Side-chain swaps in an antibody Fv modelled against a Bacteroidota ABM domain-containing protein

The target sequence is: MEKKVDTRGTVMAMATYKAKPGNEAALMQLVEKHLPALRELGLATDKTNYVAQAKDGTIIEVFEWTSTSAISAAHQHPAISAIWEKMILIGEFPPISTLAETQRPFPGFAMIG

The starting antibody variable domains are: VH: QVQLVESGGGVVQPGRSLRLSCAASGFTLRLLKMHWVRQAPGKGLEWVALISATGSKKYYSDSVKGRFTISRDNSKNTLYLQLKSLRPDDTAVYYCVGLPFMVPDWYGYHWGQGTLVTVSS VL: DIQMTQSPSSLSASIGDRVTITCRASRHIRNALNWYQHKPGRAPKLLIYEATRLQAGVPSRFSGSGSGTDFTFTISSLQPEDFATYYCQQDEDSLMAFGGGTKVDIK

The two are predicted to dock like this:
């Protein structure tokens, strides 16, 4: 049995954002702008999304792209690129598996906002 | 379409230095982490170096430690490799390789077309 | 550092042949293994990711299997455009260690 990635459907994204020291508030502001900007452009779905925080301050954002084409469109859109450029300057993006919570069954995270 | 474009390759004598550059062509594609990978004539692909998104962390293969320096200028979306104390076995096509920001794993890395460095007497 | 041992280093095959290439990691890398096709003068092309998943647009004659330390790449029926060098590459620790490559030549 061989499965291909289905490019016709929506795609769940799980992003992790960890601020460099002193940039915690600035990074949070960028994350707060991120999903609304994608939604306004029709690139993310209107489904309920989750923004949560791990004990070490890492922000977890779960959202749904409208399609794989939406991912490509986001890379070409100046408003999204501006947000991402700022995130890259002040943040790190560790694999979610590095979070202490993921080392135990049934991890929980505090909701933000 | 976004492409990574390497430059700065050429023919140099052993012991000399070169600086390779890699720039994104097209609109601003932001890259998270970036690598240099090389292929010597008749040989396989060899990972050379990695730089983190901010440039704060750098890693090198044992074959180049102490001689090569990776760096990046995020304001120009450009990656650099400074090659010092070049040896004939550094002769290779050098590729820059970047992981785009905010993509799922099946997008993979973006690769440049390569730039040739020839080190010979 | 994770080292990747790939075999064979070269093979000769005819159109229509089944081709099998193996790759071994020096430590457990779960399923974090990619397979690339590389032709001279071009950038490497990703064929298989996560050991078994076929990249979009890649023909179904290409497949991958394995997990942990031992991985296999198969071309079920070799086509003229498949004469190339193939590489495994680990993605477990972000250092992009490659296998030594397998050159597939016409017999």
């Amino acid at each position: 049995m061989e499965k291909k990635v289905d490019t016709r459907g929506t795609v769940m994204a799980m992003a992790t954002y960890k601020a460099k020291p002193g940039n915690e508030a600035a990074l949070m502001q960028l994350v707060e702008k991120h999903l609304p900007a994608l939604r306004e452009l029709g690139l993310a779905t209107d489904k309920t999304n989750y923004v949560a925080q791990a004990k070490d301050g890492t922000i977890i954002e779960v959202f749904e792209w409208t399609s794989t084409s939406a991912i490509s469109a986001a890379h070409q859109h100046p408003a999204i690129s501006a947000i991402w450029e700022k995130m890259i300057l002040i943040g790190e993006f560790p694999p979610i598996s590095t979070l202490a919570e993921t080392q135990r069954p049934f991890p929980g995270f505090a909701m933000i906002g | 379409q976004v492409q990574l474009v390497e430059s700065g390759g050429g023919v140099v004598q052993p012991g000399r230095s070169l600086r390779l550059s890699c720039a994104a062509s097209g609109f601003t594609l932001r890259l998270l982490k970036m690598h240099w990978v090389r292929q010597a004539p008749g040989k396989g692909l060899e990972w050379v170096a990695l730089i983190s998104a901010t440039g704060s962390k750098k890693y090198y293969s044992d074959s180049v430690k102490g001689r090569f320096t990776i760096s990046r200028d995020n304001s120009k979306n450009t990656l650099y490799l400074q090659l010092k104390s070049l040896r004939p076995d550094d002769t290779a096509v050098y590729y820059c390789v970047g992981l785009p920001f905010m993509v799922p794993d099946w997008y993979g890395y973006h690769w440049g077309q390569g730039t040739l460095v020839t080190v010979s007497s | 550092d994770i080292q990747m041992t790939q075999s064979p280093s070269s093979l000769s095959a005819s159109i229509g042949d089944r081709v099998t290439i193996t790759c071994r990691a020096s430590r457990h890398i779960r399923n974090a293994l990619n397979w690339y096709q590389h032709k001279p003068g071009r950038a490497p092309k990703l064929l298989i990711y996560e050991a078994t998943r076929l990249q979009a647009g890649v023909p179904s004659r290409f497949s991958g299997s394995g997990s942990g330390t031992d991985f296999t790449f198969t071309i079920s029926s070799l086509q003229p455009e498949d004469f190339a060098t193939y590489y495994c590459q680990q993605d477990e620790d972000s250092l992009m260690a490659f296998g030594g490559g397998t050159k597939v030549d016409i017999k």

Heavy- and light-chain residues carry the prefixes H: and L:, and target residues carry none. Numbering runs sequentially along each chain, not by an antibody scheme. All structures and outcomes here come from computational prediction and assessment of the interface, not from measurement.

The site is largely helical, with strand and loop residues alongside, and the starting design reaches it mainly through CDR-H3. H:P100 lies against H75, while H:F101 hydrogen-bonds to H75 through its backbone and meets W84, I88 and F93. H:M102 contacts Y17, H34 and W84, H:P104 and H:Y107 rest on I71, and H:W106 reaches V5, V11 and T68. From CDR-H1, H:R30 forms a salt bridge with E85. Each variant is built on the current lead, initially this design, and compared with it.

The first variant is H:T28L/H:F101L. The threonine only grazes H75 and S81, whereas the phenylalanine sits among W84, I88 and F93. The predicted effect is negative. No reliable binding arrangement emerges, so new contacts cannot be read, but leucine may be too small to replace the ring in that hydrophobic patch.

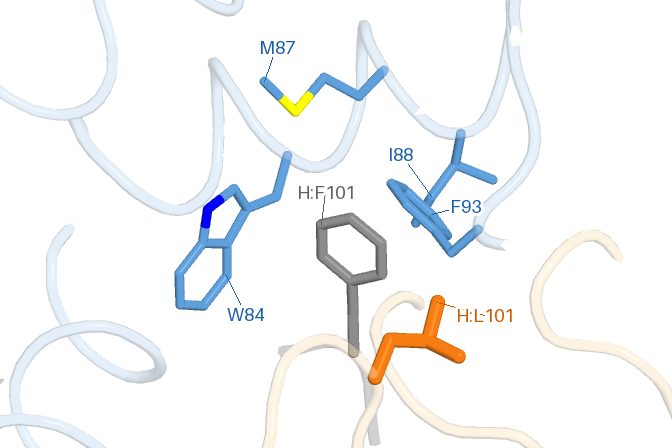
H:F101L beside W84, M87, I88 and F93, with the old side chain gray, the new one orange and target residues blue. The close-ups each come from a single predicted structure, whose polar contacts are dashed; the discussion ignores those that don't recur across predictions.

H:F27R/H:P100E/H:F101M replaces a phenylalanine at the margin of H75, the proline lying against it, and the same ring at H:101. Computed binding goes down sharply, and the antibody's placement is again uncertain. Losing the ring, loosening the loop and introducing charges could each contribute.

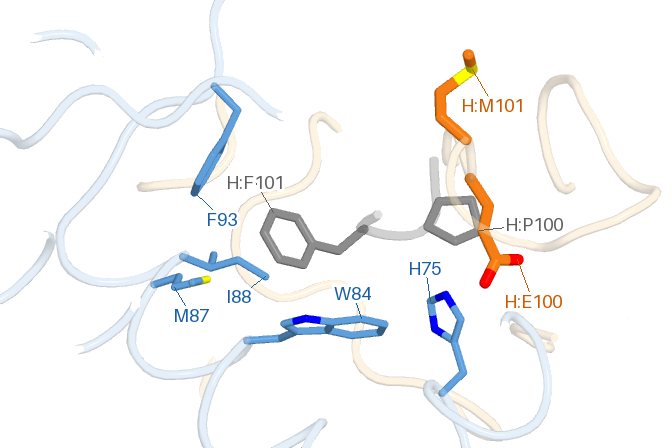
H:F101M and H:P100E, overlaid on the earlier design's pose, near H75, W84, I88 and F93.

In H:T28N/H:M102E/H:W106M, the peripheral threonine changes along with the methionine touching Y17, H34 and W84 and the tryptophan touching V5, V11 and T68. Predicted affinity is much lower. The complex is too uncertain to interpret, although a carboxylate would plausibly be costly to bury in the aromatic surroundings of H:102.

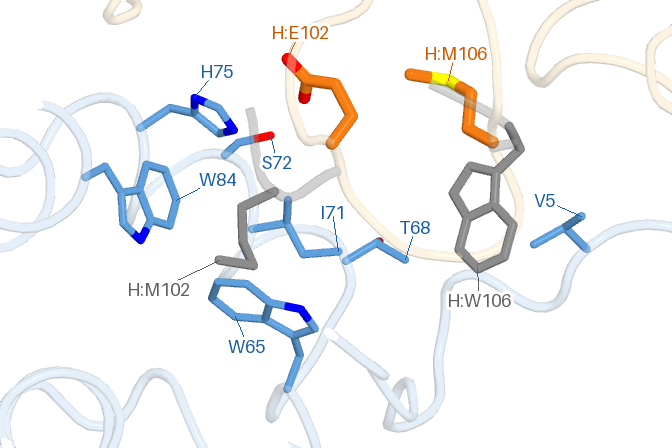
H:M102E and H:W106M, overlaid on the earlier design's pose, near V5, W65, T68 and W84.

H:T28F alone changes the threonine that skims H75 and S81. It is predicted to strengthen binding and becomes the current lead. The phenylalanine lies across H75, Q76, P78 and S81, suggesting that a broad ring covers a helical surface that the short threonine leaves exposed.

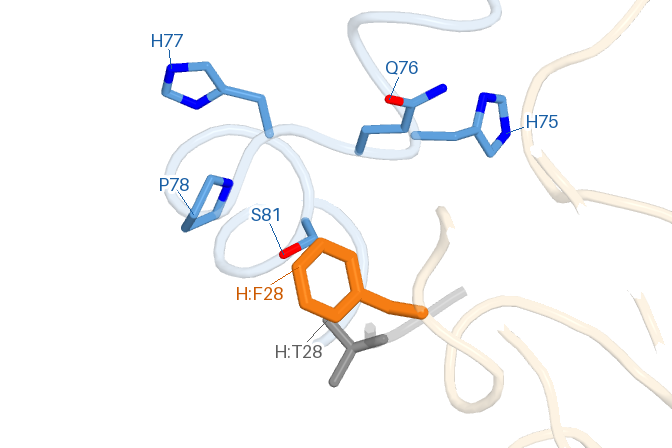
H:T28F with H75, Q76, H77, P78 and S81.

H:P100S/H:F101L/L:Q55V alters the proline on H75, the ring against W84, I88 and F93, and a light-chain glutamine with no lasting target contact. The predicted effect is strongly negative. No dependable pose is found; a more flexible loop with a smaller side chain at H:101 may hold the hydrophobic patch poorly.

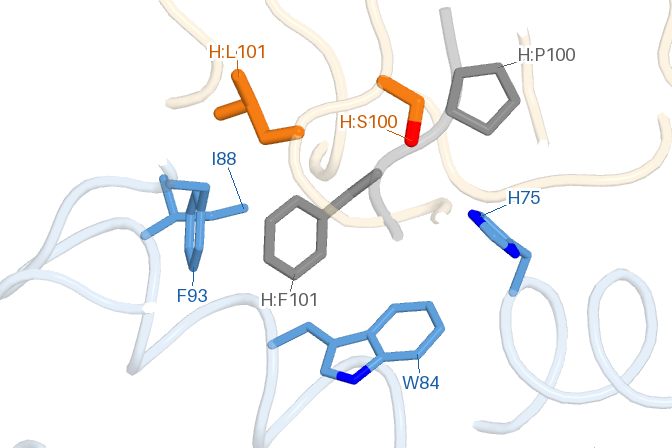
H:F101L and H:P100S with H75, W84, I88 and F93.

Next comes H:R30K/L:A56R. In the current lead the arginine hydrogen-bonds to S81 and pairs with E85, while the alanine makes no consistent contact. Computed binding goes up, and both swaps are kept. Lysine retains the salt bridge but not the S81 bond, and L:R56 just brushes T68. These small changes do not explain the gain or assign it to either swap.

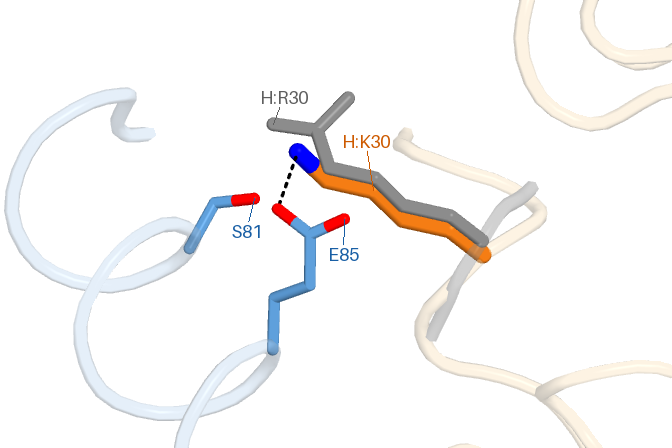
H:R30K with S81 and E85.

H:G26D/H:Y107K replaces a glycine whose backbone bonds to Q76 and a tyrosine that rests on I71 and hydrogen-bonds to S72. The pair is predicted to weaken binding greatly. Aspartate preserves the backbone bond and H:F27 gains contact with H75, but lysine abandons I71 and S72 and only skims T68. Uncovering the nonpolar I71 is a likely cost, though the aspartate may share responsibility.

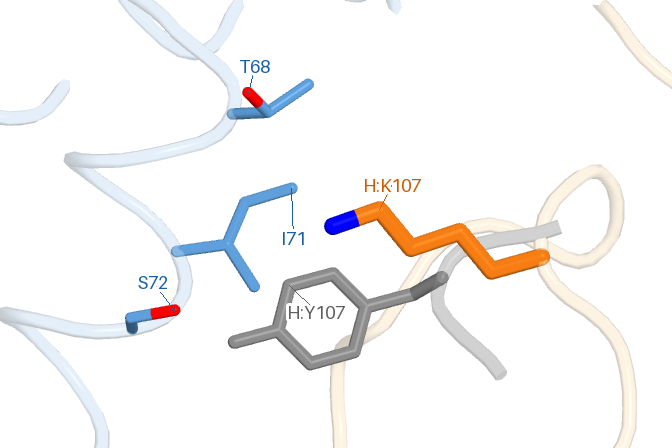
H:Y107K with T68, I71 and S72.

H:F27W/H:Y107W changes the same tyrosine and the phenylalanine at the edge of H75. Predicted affinity is higher, making this the current lead. H:W107 stays on I71 without bonding to S72, H:W27 still only grazes H75, and the H:G26 bond to Q76 disappears. The source of the gain is unclear, but both hydrogen bonds appear dispensable here, and an aromatic covering for I71 may matter more.

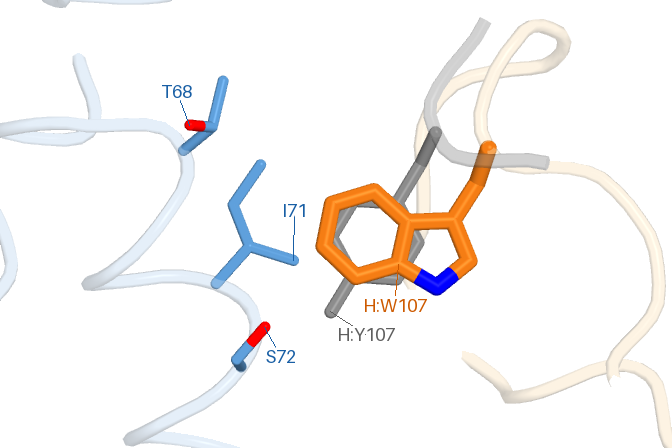
H:Y107W with T68, I71 and S72.

H:F28K/H:K30N/H:P104M exchanges the ring spanning H75 to S81, the lysine paired with E85 and the proline on I71. Computed binding falls steeply. H:K28 takes over the salt bridge, H:N30 hydrogen-bonds to E85, and H:M104 merely brushes A13. Satisfying E85 apparently cannot compensate for giving up the ring's surface and the proline's fit.

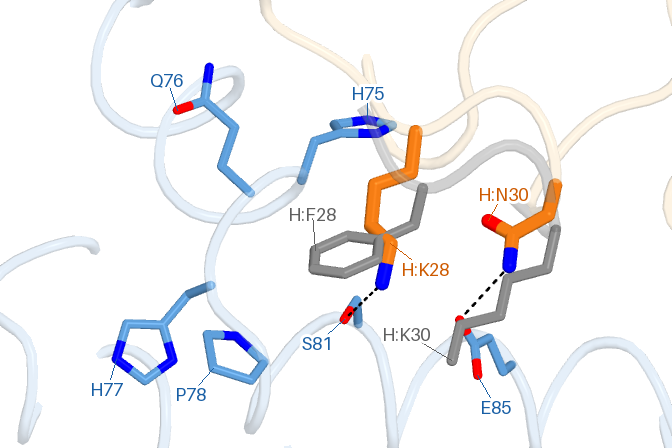
H:F28K and H:K30N with H75, Q76, P78, S81 and E85.

In H:G26V/H:L31Y, the outgoing glycine lightly touches Q76 and the leucine nestles against S81, W84 and E85. The predicted effect is large and negative. Neither replacement keeps a stable contact, and H:F28 loses Q76 and P78. Tyrosine may be too bulky for the leucine's place, or valine may disfavor the glycine's backbone shape, displacing CDR-H1.

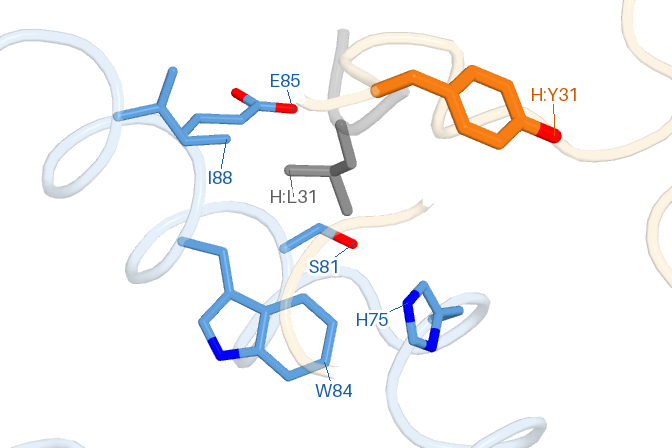
H:L31Y with H75, S81, W84, E85 and I88.

H:A53P/H:M102F/L:R30G changes an alanine just reaching I88, the methionine now against A15, Y17 and W84, and a light-chain arginine without a regular target partner. This variant is predicted to strengthen binding, and all its swaps carry forward. H:F102 keeps the methionine's partners and adds H34, F63 and W65, H:P53 settles against I88, and L:G30 makes no lasting contact. Better filling of an aromatic pocket is an attractive explanation, although no swap is isolated.

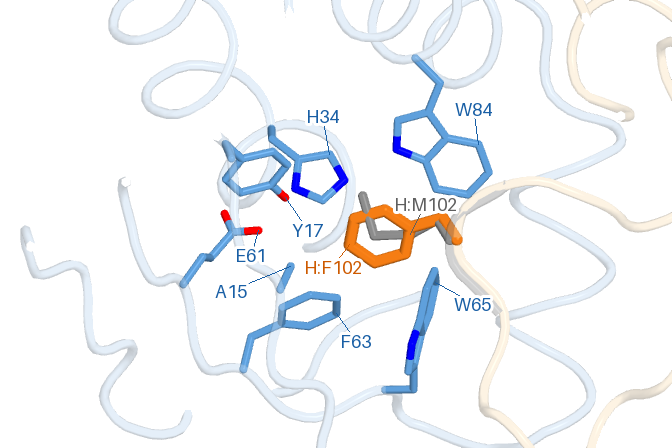
H:M102F with A15, Y17, H34, F63, W65 and W84.

H:G26V/H:F101L/L:R56E involves the glycine bordering H75 and Q76, the ring on W84, I88 and F93, and the arginine brushing T68. Predicted affinity is lower. Valine meets Q76 and glutamate has no steady partner, while leucine retains only I88 and loses the backbone bond to H75. H:F102 shifts from A15, Y17 and H34 toward I88 and F93, which suggests that the ring at H:101 also holds its neighbor in the pocket.

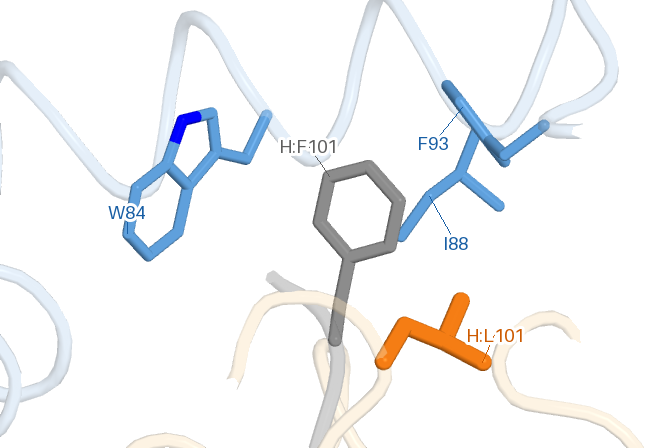
H:F101L with W84, I88 and F93.

The single swap H:V103F replaces a valine in faint contact with I71 and H75. Computed binding goes down substantially. The ring engages I71, S72 and H75, but H:W107 moves from I71 to T68 and H:W27 loses S72 and Q76. Although H:G26 and H:L31 gain contacts, the added bulk seems to crowd out better-placed neighbors.

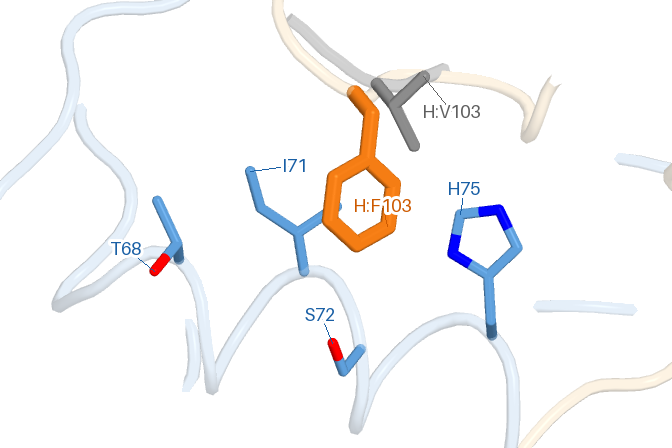
H:V103F with T68, I71, S72 and H75.

H:T54Y/H:V103N/L:R56D changes that valine together with the threonine on L89 and the arginine near T68. It is predicted to weaken binding markedly. Tyrosine hydrogen-bonds to E85 and contacts I88 and L89, asparagine grazes I71, and aspartate finds no consistent partner. Meanwhile H:F28 loses P78 and H:F102 loses Y17. The tyrosine may shift the antibody, or H:103 may need a nonpolar side chain as well as a compact one.

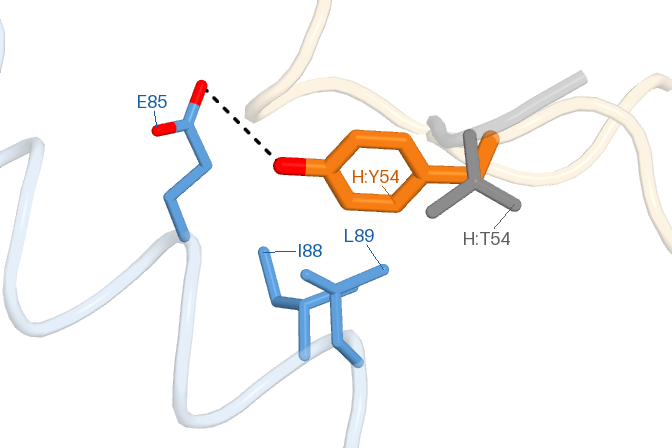
H:T54Y with E85, I88 and L89.

H:W27F/H:F102Q/H:W106T replaces the tryptophan that in the current lead covers S72, H75 and Q76, the phenylalanine in the pocket, and the tryptophan on T68. Predicted affinity is far lower. Glutamine bonds to Y17 and still touches W84 but vacates the rest of the pocket. H:F27 only skims H75, H:T106 loses steady contact, and H:F28 leaves P78, though H:P104 gains V11. A new hydrogen bond is probably poor compensation for so much aromatic surface.

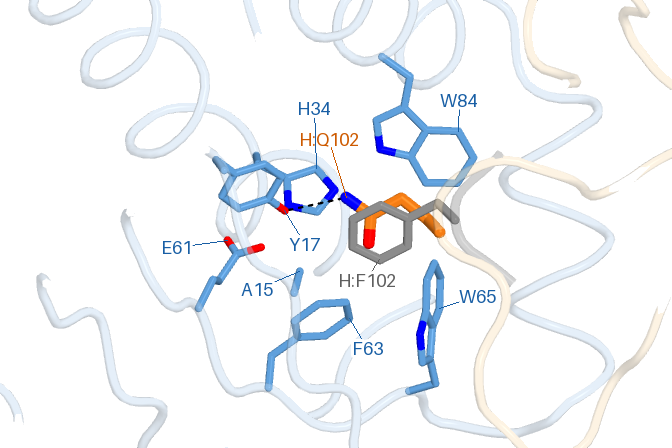
H:F102Q with A15, Y17, H34, F63, W65 and W84.

H:L31F alone changes the leucine against S81 and W84. The predicted effect is strongly negative. Phenylalanine adds E85 and I88, yet H:F101 loses W84, H:F28 loses P78, and H:F102 slides from A15 toward I88 and F93. Consistent with the tyrosine variant, a ring here seems too large, gaining contacts at its neighbors' expense.

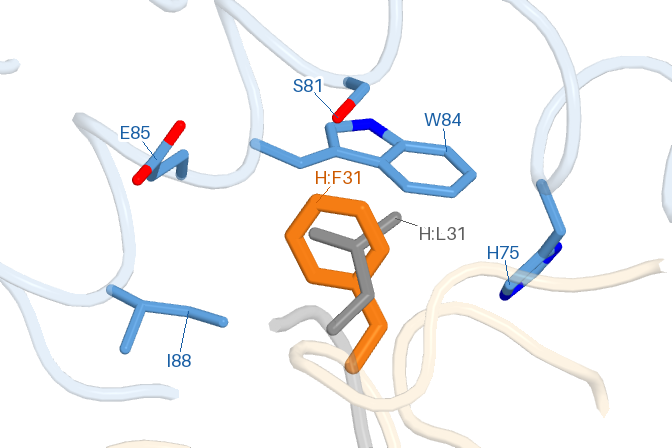
H:L31F with S81, W84, E85 and I88.

H:W27F/H:K30R reverts the tryptophan on S72, H75 and Q76 and the lysine paired with E85. Computed binding goes down. Arginine keeps the salt bridge and bonds to S81, H:F28 gains packing and a backbone hydrogen bond with H75, and H:L31 reaches E85. However, H:F27 holds only H75, so the tryptophan's wider coverage may outweigh these additions, although the arginine could also contribute to the loss.

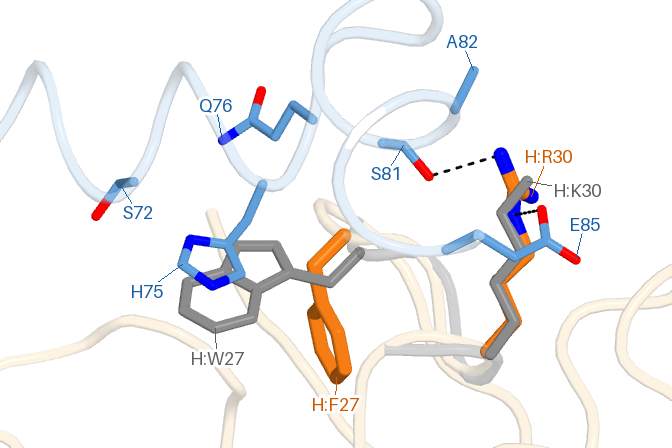
H:K30R and H:W27F with S72, H75, Q76, S81 and E85.

The best design overall combines H:F27W/H:T28F/H:R30K/H:A53P/H:M102F/H:Y107W/L:R30G/L:A56R. Its predicted affinity is far higher than that of the start, and its interface is modelled with confidence.

Its sequences are: VH: QVQLVESGGGVVQPGRSLRLSCAASGWFLKLLKMHWVRQAPGKGLEWVALISPTGSKKYYSDSVKGRFTISRDNSKNTLYLQLKSLRPDDTAVYYCVGLPFFVPDWWGYHWGQGTLVTVSS VL: DIQMTQSPSSLSASIGDRVTITCRASRHIGNALNWYQHKPGRAPKLLIYEATRLQRGVPSRFSGSGSGTDFTFTISSLQPEDFATYYCQQDEDSLMAFGGGTKVDIK

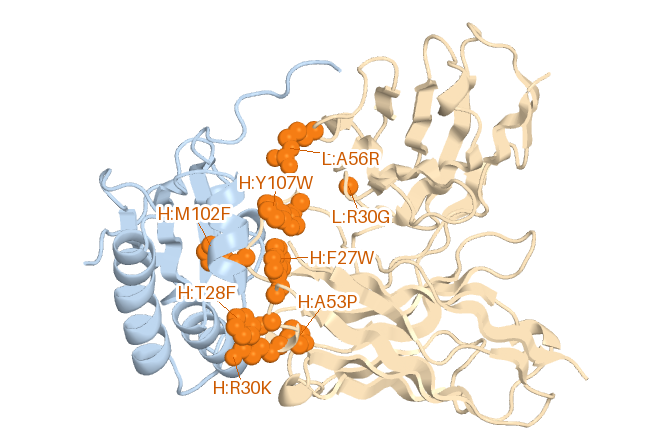
The whole final complex, with the target pale blue, the binder pale orange and side chains that differ from the start as orange spheres.

Against this target, the predictions favor a largely aromatic interface carried by the heavy chain. At its center are phenylalanine at H:101, against W84, I88 and F93, and phenylalanine at H:102, in the pocket of A15, Y17, H34, F63, W65 and W84. The helical face from T68 to S81 suits broad rings: tryptophan at H:27, H:106 and H:107, and phenylalanine at H:28, the only improvement shown by a swap made alone. Lysine at H:30 complements E85, while proline at H:104, proline at H:53 and threonine at H:54 cover I71, I88 and L89, respectively. The light chain makes little direct contact.

Between the rings, the predictions favor smaller nonpolar side chains, leucine at H:31 and valine at H:103, since phenylalanine at either position sharply lowers computed binding. Judging from combined swaps, they also favor keeping H:G26 and H:P100, and avoiding non-aromatic replacements at H:101, polar or charged ones at H:102, and lysine at H:28 or H:107. Extra contacts or hydrogen bonds are not expected to help when they push the central aromatic residues out of place.